The target is the processive diacylglycerol beta-glucosyltransferase of Micropruina sp., possibly a single domain of it.

Target sequence: MPELMAAADVLITKAGPGTISEGFISGLPIILYSRLPGQEEGNVLYVIGEGAGTWAPEPAMVVSVIQNWLKHPDRLSETTAASRSVARPLAARQIAQHLMKVVRGE

Starting minibinder: SRRRRRREALRRVVEILRRARRRARDEDAARSLEIIEEIVELLAFLPDNDLRIVIFNPSPDDGDIPIDISFRRGRLVIEVFER

Predicted starting complex, target first:
């Protein structure tokens, strides 16, 4: 799994806290296509709020995000940079713990 | 042609995803795989690019089916990883 993300330019995923953490560590812009209601809404808000990704709950929206990045590469670069700035080398556990606190309302 | 190669790669991946969806043990797993199938079908129509796209469906109950989608010099390469 880490090998796939290390070679990637874009991550498309459900809003799971583990996968989001791996996306940040790998410095990936994140497109979230689904979330568990009541549990993962905070994860979505966190990714968007950091500028590290977007919410695209329909397949056509996912593709439109990528098309926009192809047309505007500086926007992709900005999102990638935001994702990298959230991630710290020691931070996989710390980011997951932070996302767990947001989910719990802490 | 590049378009024909994309359609061939897509067809193989869609067959794998449809098989996984029929084996899915709950409705959330089946719905997620259905969404991924549609995303993959639409990605085949992207203009030429050099992006490598990973699609991940993390679920302990559904099995992990990571999908690695690469565009290299106009060629779409899709890999699906089953356990």
């Amino acid at each position: 799994m880490p090998e796939l993300m290390a070679a990637a330019d874009v991550l498309i995923t459900k809003a799971g806290p583990g996968t989001i953490s791996e996306g940040f560590i790998s410095g990936l812009p994140i497109i979230l296509y689904s979330r568990l209601p009541g549990q993962e809404e905070g994860n979505v808000l966190y990714v968007i709020g950091e500028g590290a990704g977007t919410w695209a709950p329909e397949p056509a929206m996912v593709v439109s995000v990528i098309q926009n990045w192809l047309k505007h590469p500086d926007r992709l670069s900005e999102t990638t940079a935001a994702s990298r700035s959230v991630a710290r080398p020691l931070a996989a556990r710390q980011i997951a713990q932070h996302l767990m606190k947001v989910v719990r309302g802490e | 042609s590049r378009r024909r190669r994309r359609r061939e790669a897509l067809r193989r991946v869609v067959e794998i995803l449809r098989r996984a969806r029929r084996r899915a043990r709950d409705e959330d797993a089946a719905r997620s795989l259905e969404i991924i199938e549609e995303i993959v079908e639409l990605l085949a129509f992207l203009p030429d690019n050099d992006l490598r796209i990973v699609i991940f469906n993390p679920s302990p109950d559904d099995g992990d089916i990571p999908i690695d989608i690469s565009f290299r010099r106009g060629r779409l390469v899709i890999e699906v990883f089953e356990r």

Nothing here was measured: all structures and effects on binding are computational predictions.

## Variant 1: E41Q

E41, in the binder's second helix, had no steady contact with the target. With E41Q, predicted binding came out about equal to that of the starting design, which remained the working design. Glutamine made no lasting contact either, so this charge probably mattered little.

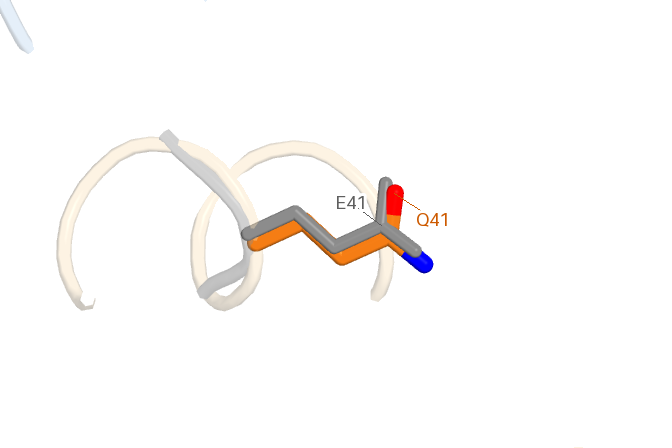
E41Q, with no target residue near enough to draw; close-ups show old side chains in gray, new ones in orange and target residues in blue. Throughout, dashed lines are the polar contacts of just the one model drawn; only those that persist from model to model count as bonds in the text.

## Variant 2: L43K and R52Y

Binder L43, in the second helix, rested on target V63. R52, in the first strand, lay against target A7 and A8 and formed backbone hydrogen bonds with D9 and V10. According to the model, the pair likely diminished binding greatly. Tyrosine kept those bonds and added target L4, while lysine only grazed V63. A charge beside that hydrophobic residue was a plausible cost, though neither change was tested alone.

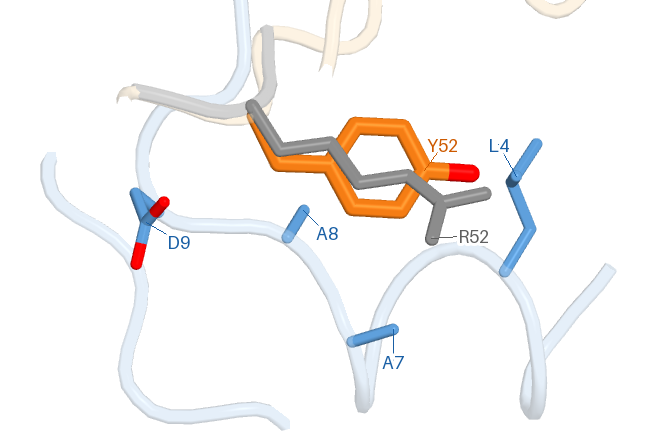
R52Y with target L4, A7, A8 and D9.

## Variant 3: P47G and F81L

The binder's loop residue P47 touched target L70, and F81, in the third strand, touched target L4. Predicted affinity declined. Leucine still reached L4, but glycine lost L70. A floppier loop or a smaller side chain at 81 could have been responsible.

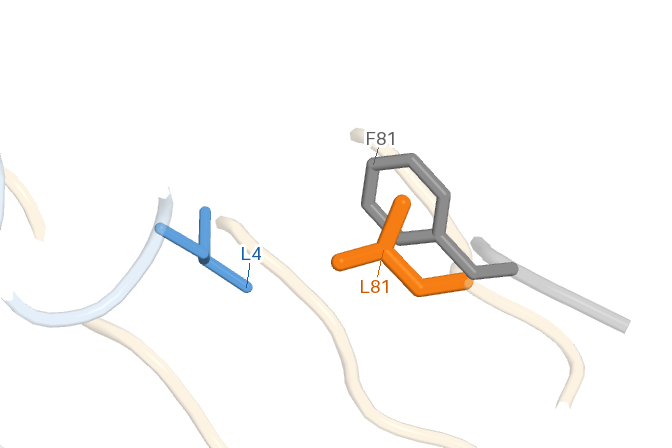
F81L beside target L4.

## Variant 4: L33Y and V54L

Binder L33, in the second helix, had no steady target contact. V54, in the first strand, sat against target L4, A8 and L11, its backbone paired with V10 and I12. With both changes, the modelled binder held the target more firmly, and this became the working design.

The new tyrosine made no steady contact. L54 kept the pairing and traded target A8 for M5, and binder D28 gained a salt bridge to target K14. The longer leucine may have filled the hydrophobic patch better, although the tyrosine could have helped indirectly.

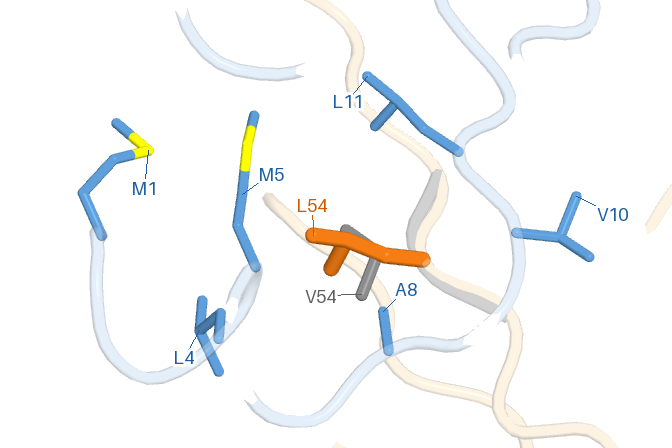
V54L among target M1, L4, M5, A8, V10 and L11.

## Variant 5: F56Y

F56, in the binder's first strand, touched target M1, M5, L11, T13 and T19, with backbone hydrogen bonds to I12 and Y33. The F56Y variant was predicted to bind about as strongly and was not kept. Tyrosine retained M1, T19 and the I12 pairing, so the added hydroxyl seemed tolerated.

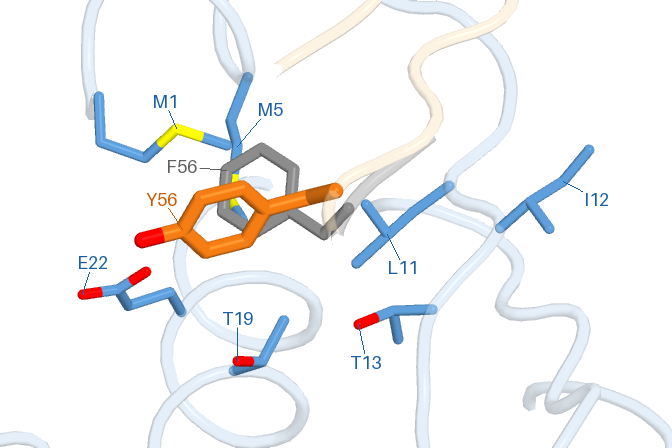
F56Y with nearby target residues, including M1, I12, T13 and T19.

## Variant 6: E38I and N57I

Binder E38, in the second helix, leaned on target P59, and N57, in the first strand, hydrogen-bonded to target Y33. Together the changes seemed to hurt predicted binding. I38 added target V63, but I57 could not make the side-chain hydrogen bond, and binder I36 and I39 lost target Y33. Disruption around that tyrosine may have outweighed the new packing.

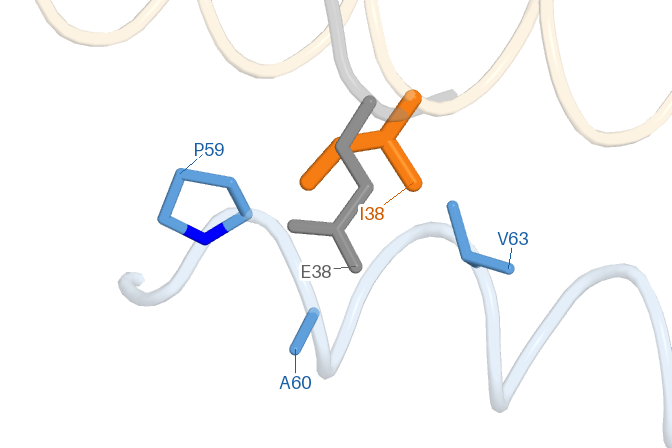
E38I near target P59, A60 and V63, with the old binder overlaid on the new pose.

## Variant 7: R52V and F56P

Binder R52 lay against target A7 and A8, while F56 covered the patch around M1 and paired with I12. With both changes, computed binding came out about level, and the working design stood. Valine preserved the contacts of arginine, suggesting that the backbone mattered most there. Proline, lacking an amide hydrogen, lost the I12 pairing but still touched M1, L11 and T13. The contacts did not explain why this cost so little.

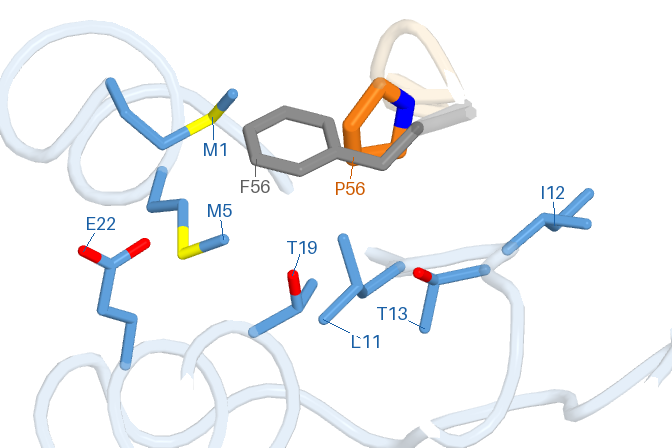
F56P with nearby target residues, including M1, L11, I12 and T13.

## Variant 8: I35G and I55V

Binder I35, in the second helix, contacted target Y33 and P59, and I55, in the first strand, contacted target I12. The model indicated that these changes likely weakened binding. Valine kept I12, but glycine merely brushed P59, and binder I39 lost I12. Both changes removed hydrophobic bulk, and glycine may also have destabilized the helix.

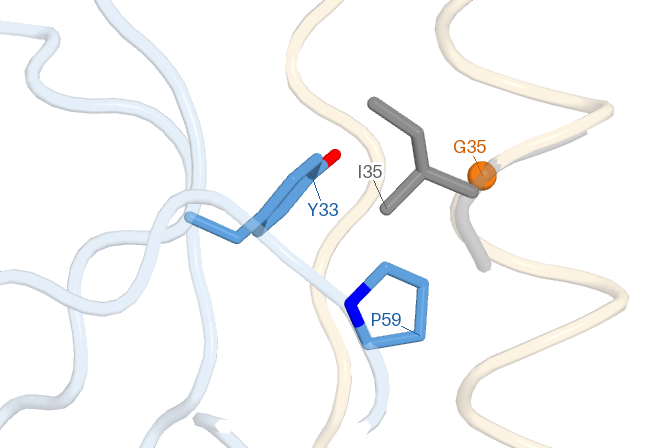
I35G beside target Y33 and P59.

## Variant 9: L42F and I55L

Binder L42, in the second helix, sat on target P59 and V63, and I55 on target I12. Predicted affinity fell below that of the working design. Both replacements kept their partners, yet binder I39 lost I12 and N57 lost its bond to target Y33. Altered side-chain shapes may have unsettled their neighbors.

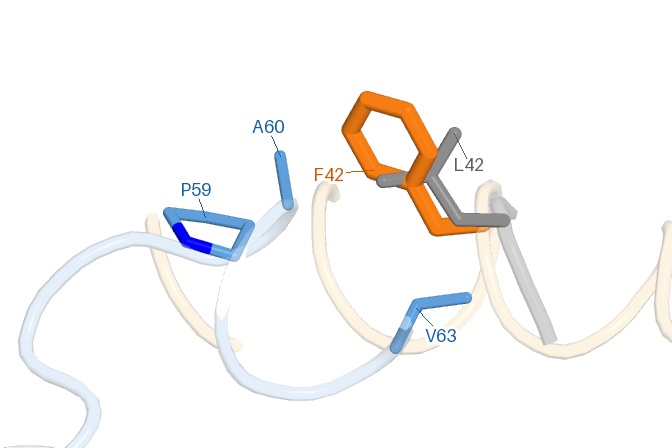
L42F near target P59, A60 and V63.

## Variant 10: S32A and L54G

Binder S32, in the second helix, only skimmed target K14 and Y33, whereas L54 nestled against L4, M5 and L11. With these changes, the binder held the target far less firmly in the prediction. Alanine made no steady contact, and glycine kept the strand pairing but none of the packing. Emptying that hydrophobic patch was the likelier cause, though the salt bridge to target K14 also disappeared.

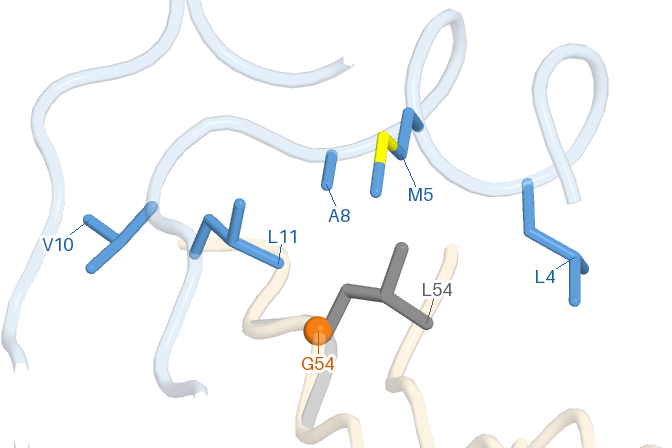
L54G with target L4, M5, A8, V10 and L11.

## Variant 11: L46N and I55F

The binder's loop residue L46 touched target Q67, and I55 touched target I12. This variant was expected to bind much less strongly. N46 met target L70 instead, F55 added target Y33, and the second helix changed several contacts. A polar loop residue or a bulky ring in the strand may have displaced the binder.

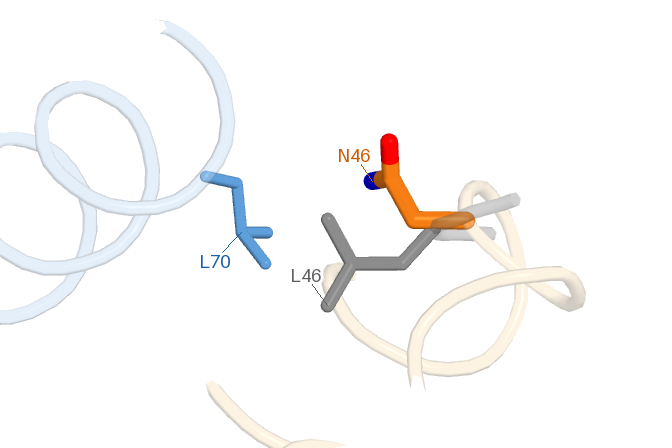
L46N near target L70, with the old binder overlaid on the new pose.

## Variant 12: F81Y

In the working design, binder F81 no longer had a steady target contact. The F81Y change seemed to help predicted binding and was carried forward. Tyrosine reached target L4, and binder L54 gained target A8. A ring with a polar tip may have sat better at the edge of this hydrophobic patch.

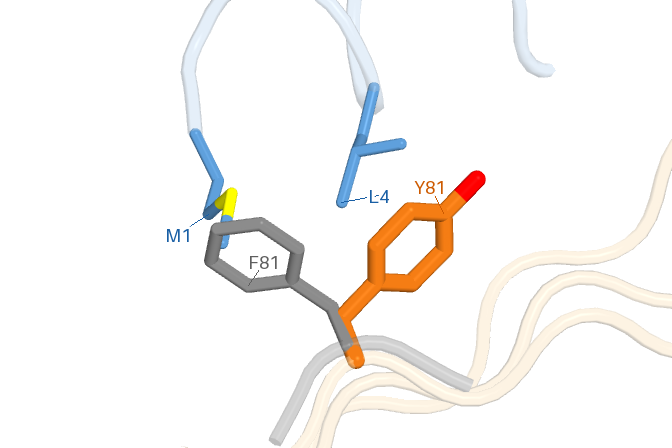
F81Y beside target M1 and L4.

## Variant 13: E38L and L51I

Binder E38 rested on target P59, and the loop residue L51 on target D9 and L70. With this pair, modelled binding came out far weaker. L38 added target V63 and I51 added V10, but binder I36 and I39 lost target Y33. The echo of variant 6 suggested that a hydrophobic residue at 38 drew the helix out of place.

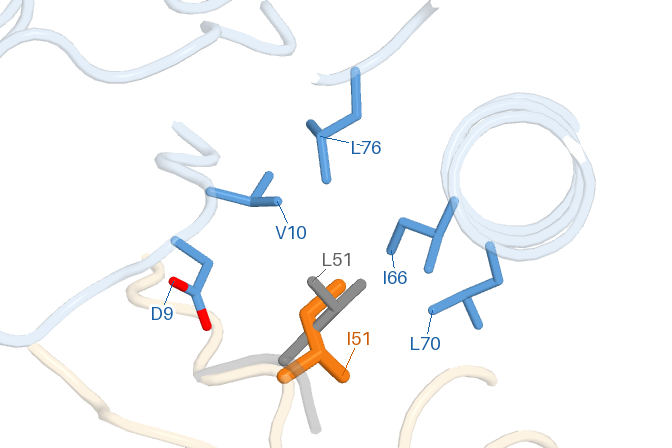
L51I among target D9, V10, I66, L70 and L76.

## Variant 14: L46F

Binder L46 again started against target Q67. By the model's account, L46F likely reduced binding sharply. The ring lay on target L70 and K71 instead, while the second helix lost contacts with target Y33 and P59. Together with variant 11, this suggested that leucine's particular shape helped seat the helix.

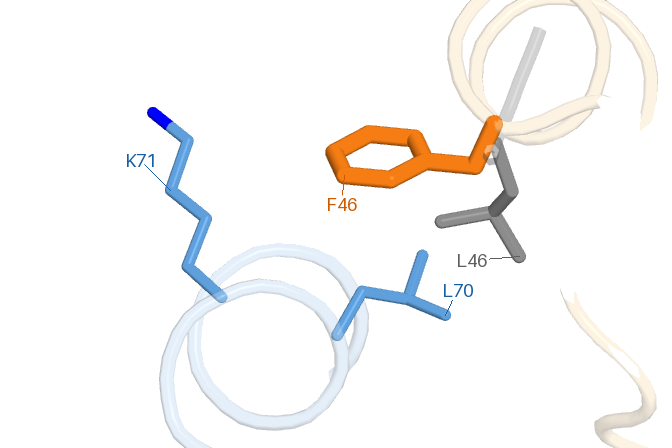
L46F near target L70 and K71, with the old binder overlaid on the new pose.

## Variant 15: L51I and P66T

Binder L51 touched target D9 and L70, and P66, in the second strand, touched target L4. Predicted affinity improved, making this the working design. I51 traded D9 for the hydrophobic target L76, T66 met target M1, and binder I39 regained I12. Threonine generally suits strands better than proline, but the credit could not be divided. The result pointed further toward E38L as the liability in variant 13.

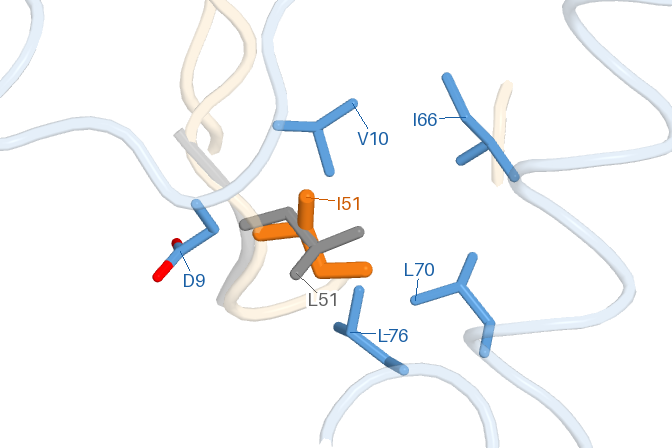
L51I with target D9, V10, I66, L70 and L76.

## Variant 16: L43A and R52N

Binder L43 contacted target V63 and I66, and R52 still lay against A7 and A8. With both changes, the modelled binder held the target about as firmly, and neither was kept. Alanine scarcely reached V63, but binder L46 picked it up, perhaps compensating. Asparagine preserved the strand pairing and hydrogen-bonded to the backbone of target A7.

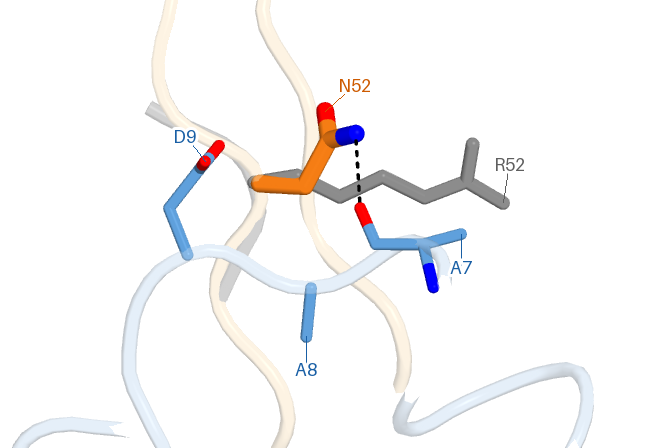
R52N beside target A7, A8 and D9.

## Variant 17: I51H and L54P

Binder I51 sat against target L70 and L76. L54 touched target M1, L4, M5 and L11 and paired with V10 and I12. The variant was predicted to bind far less strongly. Histidine hydrogen-bonded to target D9 but lost L76. Proline lost the V10 pairing along with M1, M5 and L11, probably damaging both the shared sheet and its packing.

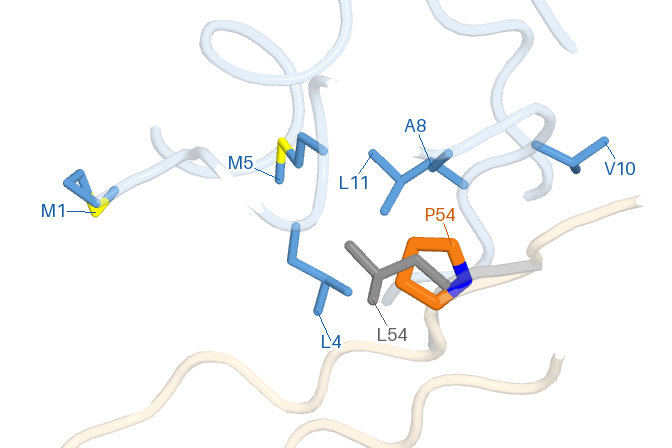
L54P among target M1, L4, M5, A8, V10 and L11.

## Variant 18: L42F

Binder L42 rested on target P59 and V63. On its own, L42F seemed to do nothing to predicted binding and was not kept. The ring touched the same residues. This made I55L the likelier cause of the decline in variant 9, although the working design had since changed.

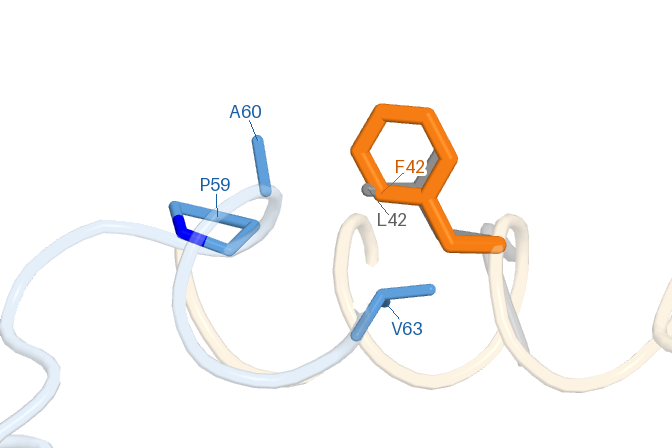
L42F with target P59, A60 and V63.

## Variant 19: I39V

Binder I39, in the second helix, touched target I12, Y33, P59 and V62. With I39V, computed binding came out about equal, so isoleucine stayed. Valine kept only P59 and V62, and a new salt bridge from binder R31 to target E58 may have offset the loss.

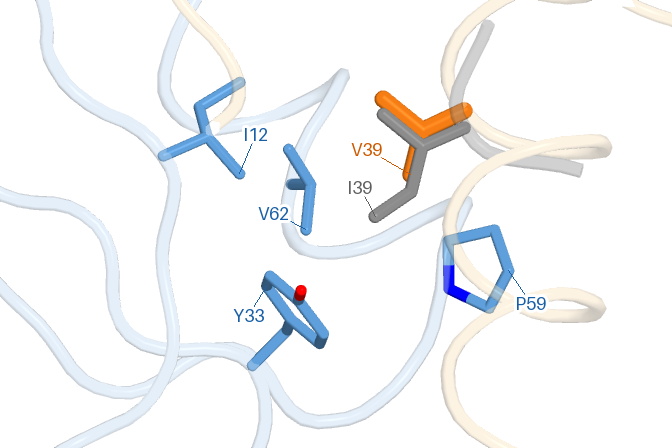
I39V among target I12, Y33, P59 and V62.

## What the target wants

The best design was variant 15, carrying L33Y, L51I, V54L, P66T and F81Y. It was predicted to bind far better than the start, with a confidently modelled interface.

Final sequence: SRRRRRREALRRVVEILRRARRRARDEDAARSYEIIEEIVELLAFLPDNDIRILIFNPSPDDGDITIDISFRRGRLVIEVYER

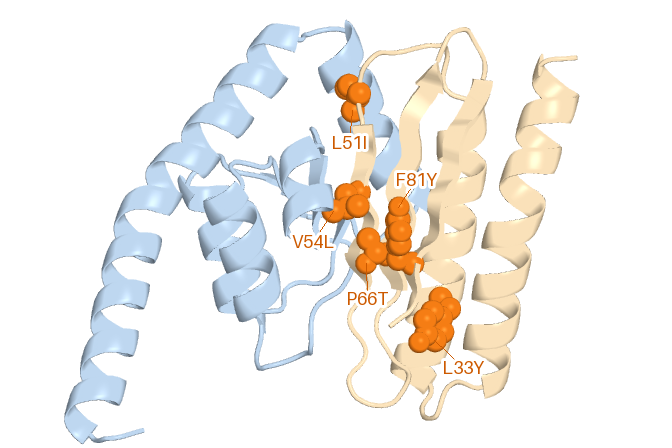
The final complex, with the target pale blue, the binder pale orange and changed side chains as orange spheres.

The predictions favored a binder strand, residues 52 to 56, paired with target D9 to I12. It did best with leucine at 54 against target M1, L4, M5 and L11, and isoleucine at 55 on I12. Binder positions 52 and 56 were more forgiving. Around the strand, the favored residues were I51 against target L70 and L76, T66 on M1, Y81 on L4, and N57 bonding to target Y33.

The predictions also favored hydrophobic side chains at binder helix positions 35, 36, 39 and 42, covering target Y33, P59, V62 and V63, followed by leucine at 46. They argued against phenylalanine at 46 most directly. From paired changes, they also cautioned against glycine or proline at 54, glycine at 35 or 47, lysine at 43, asparagine at 46, hydrophobic replacements for E38, and any substitute tried for I55.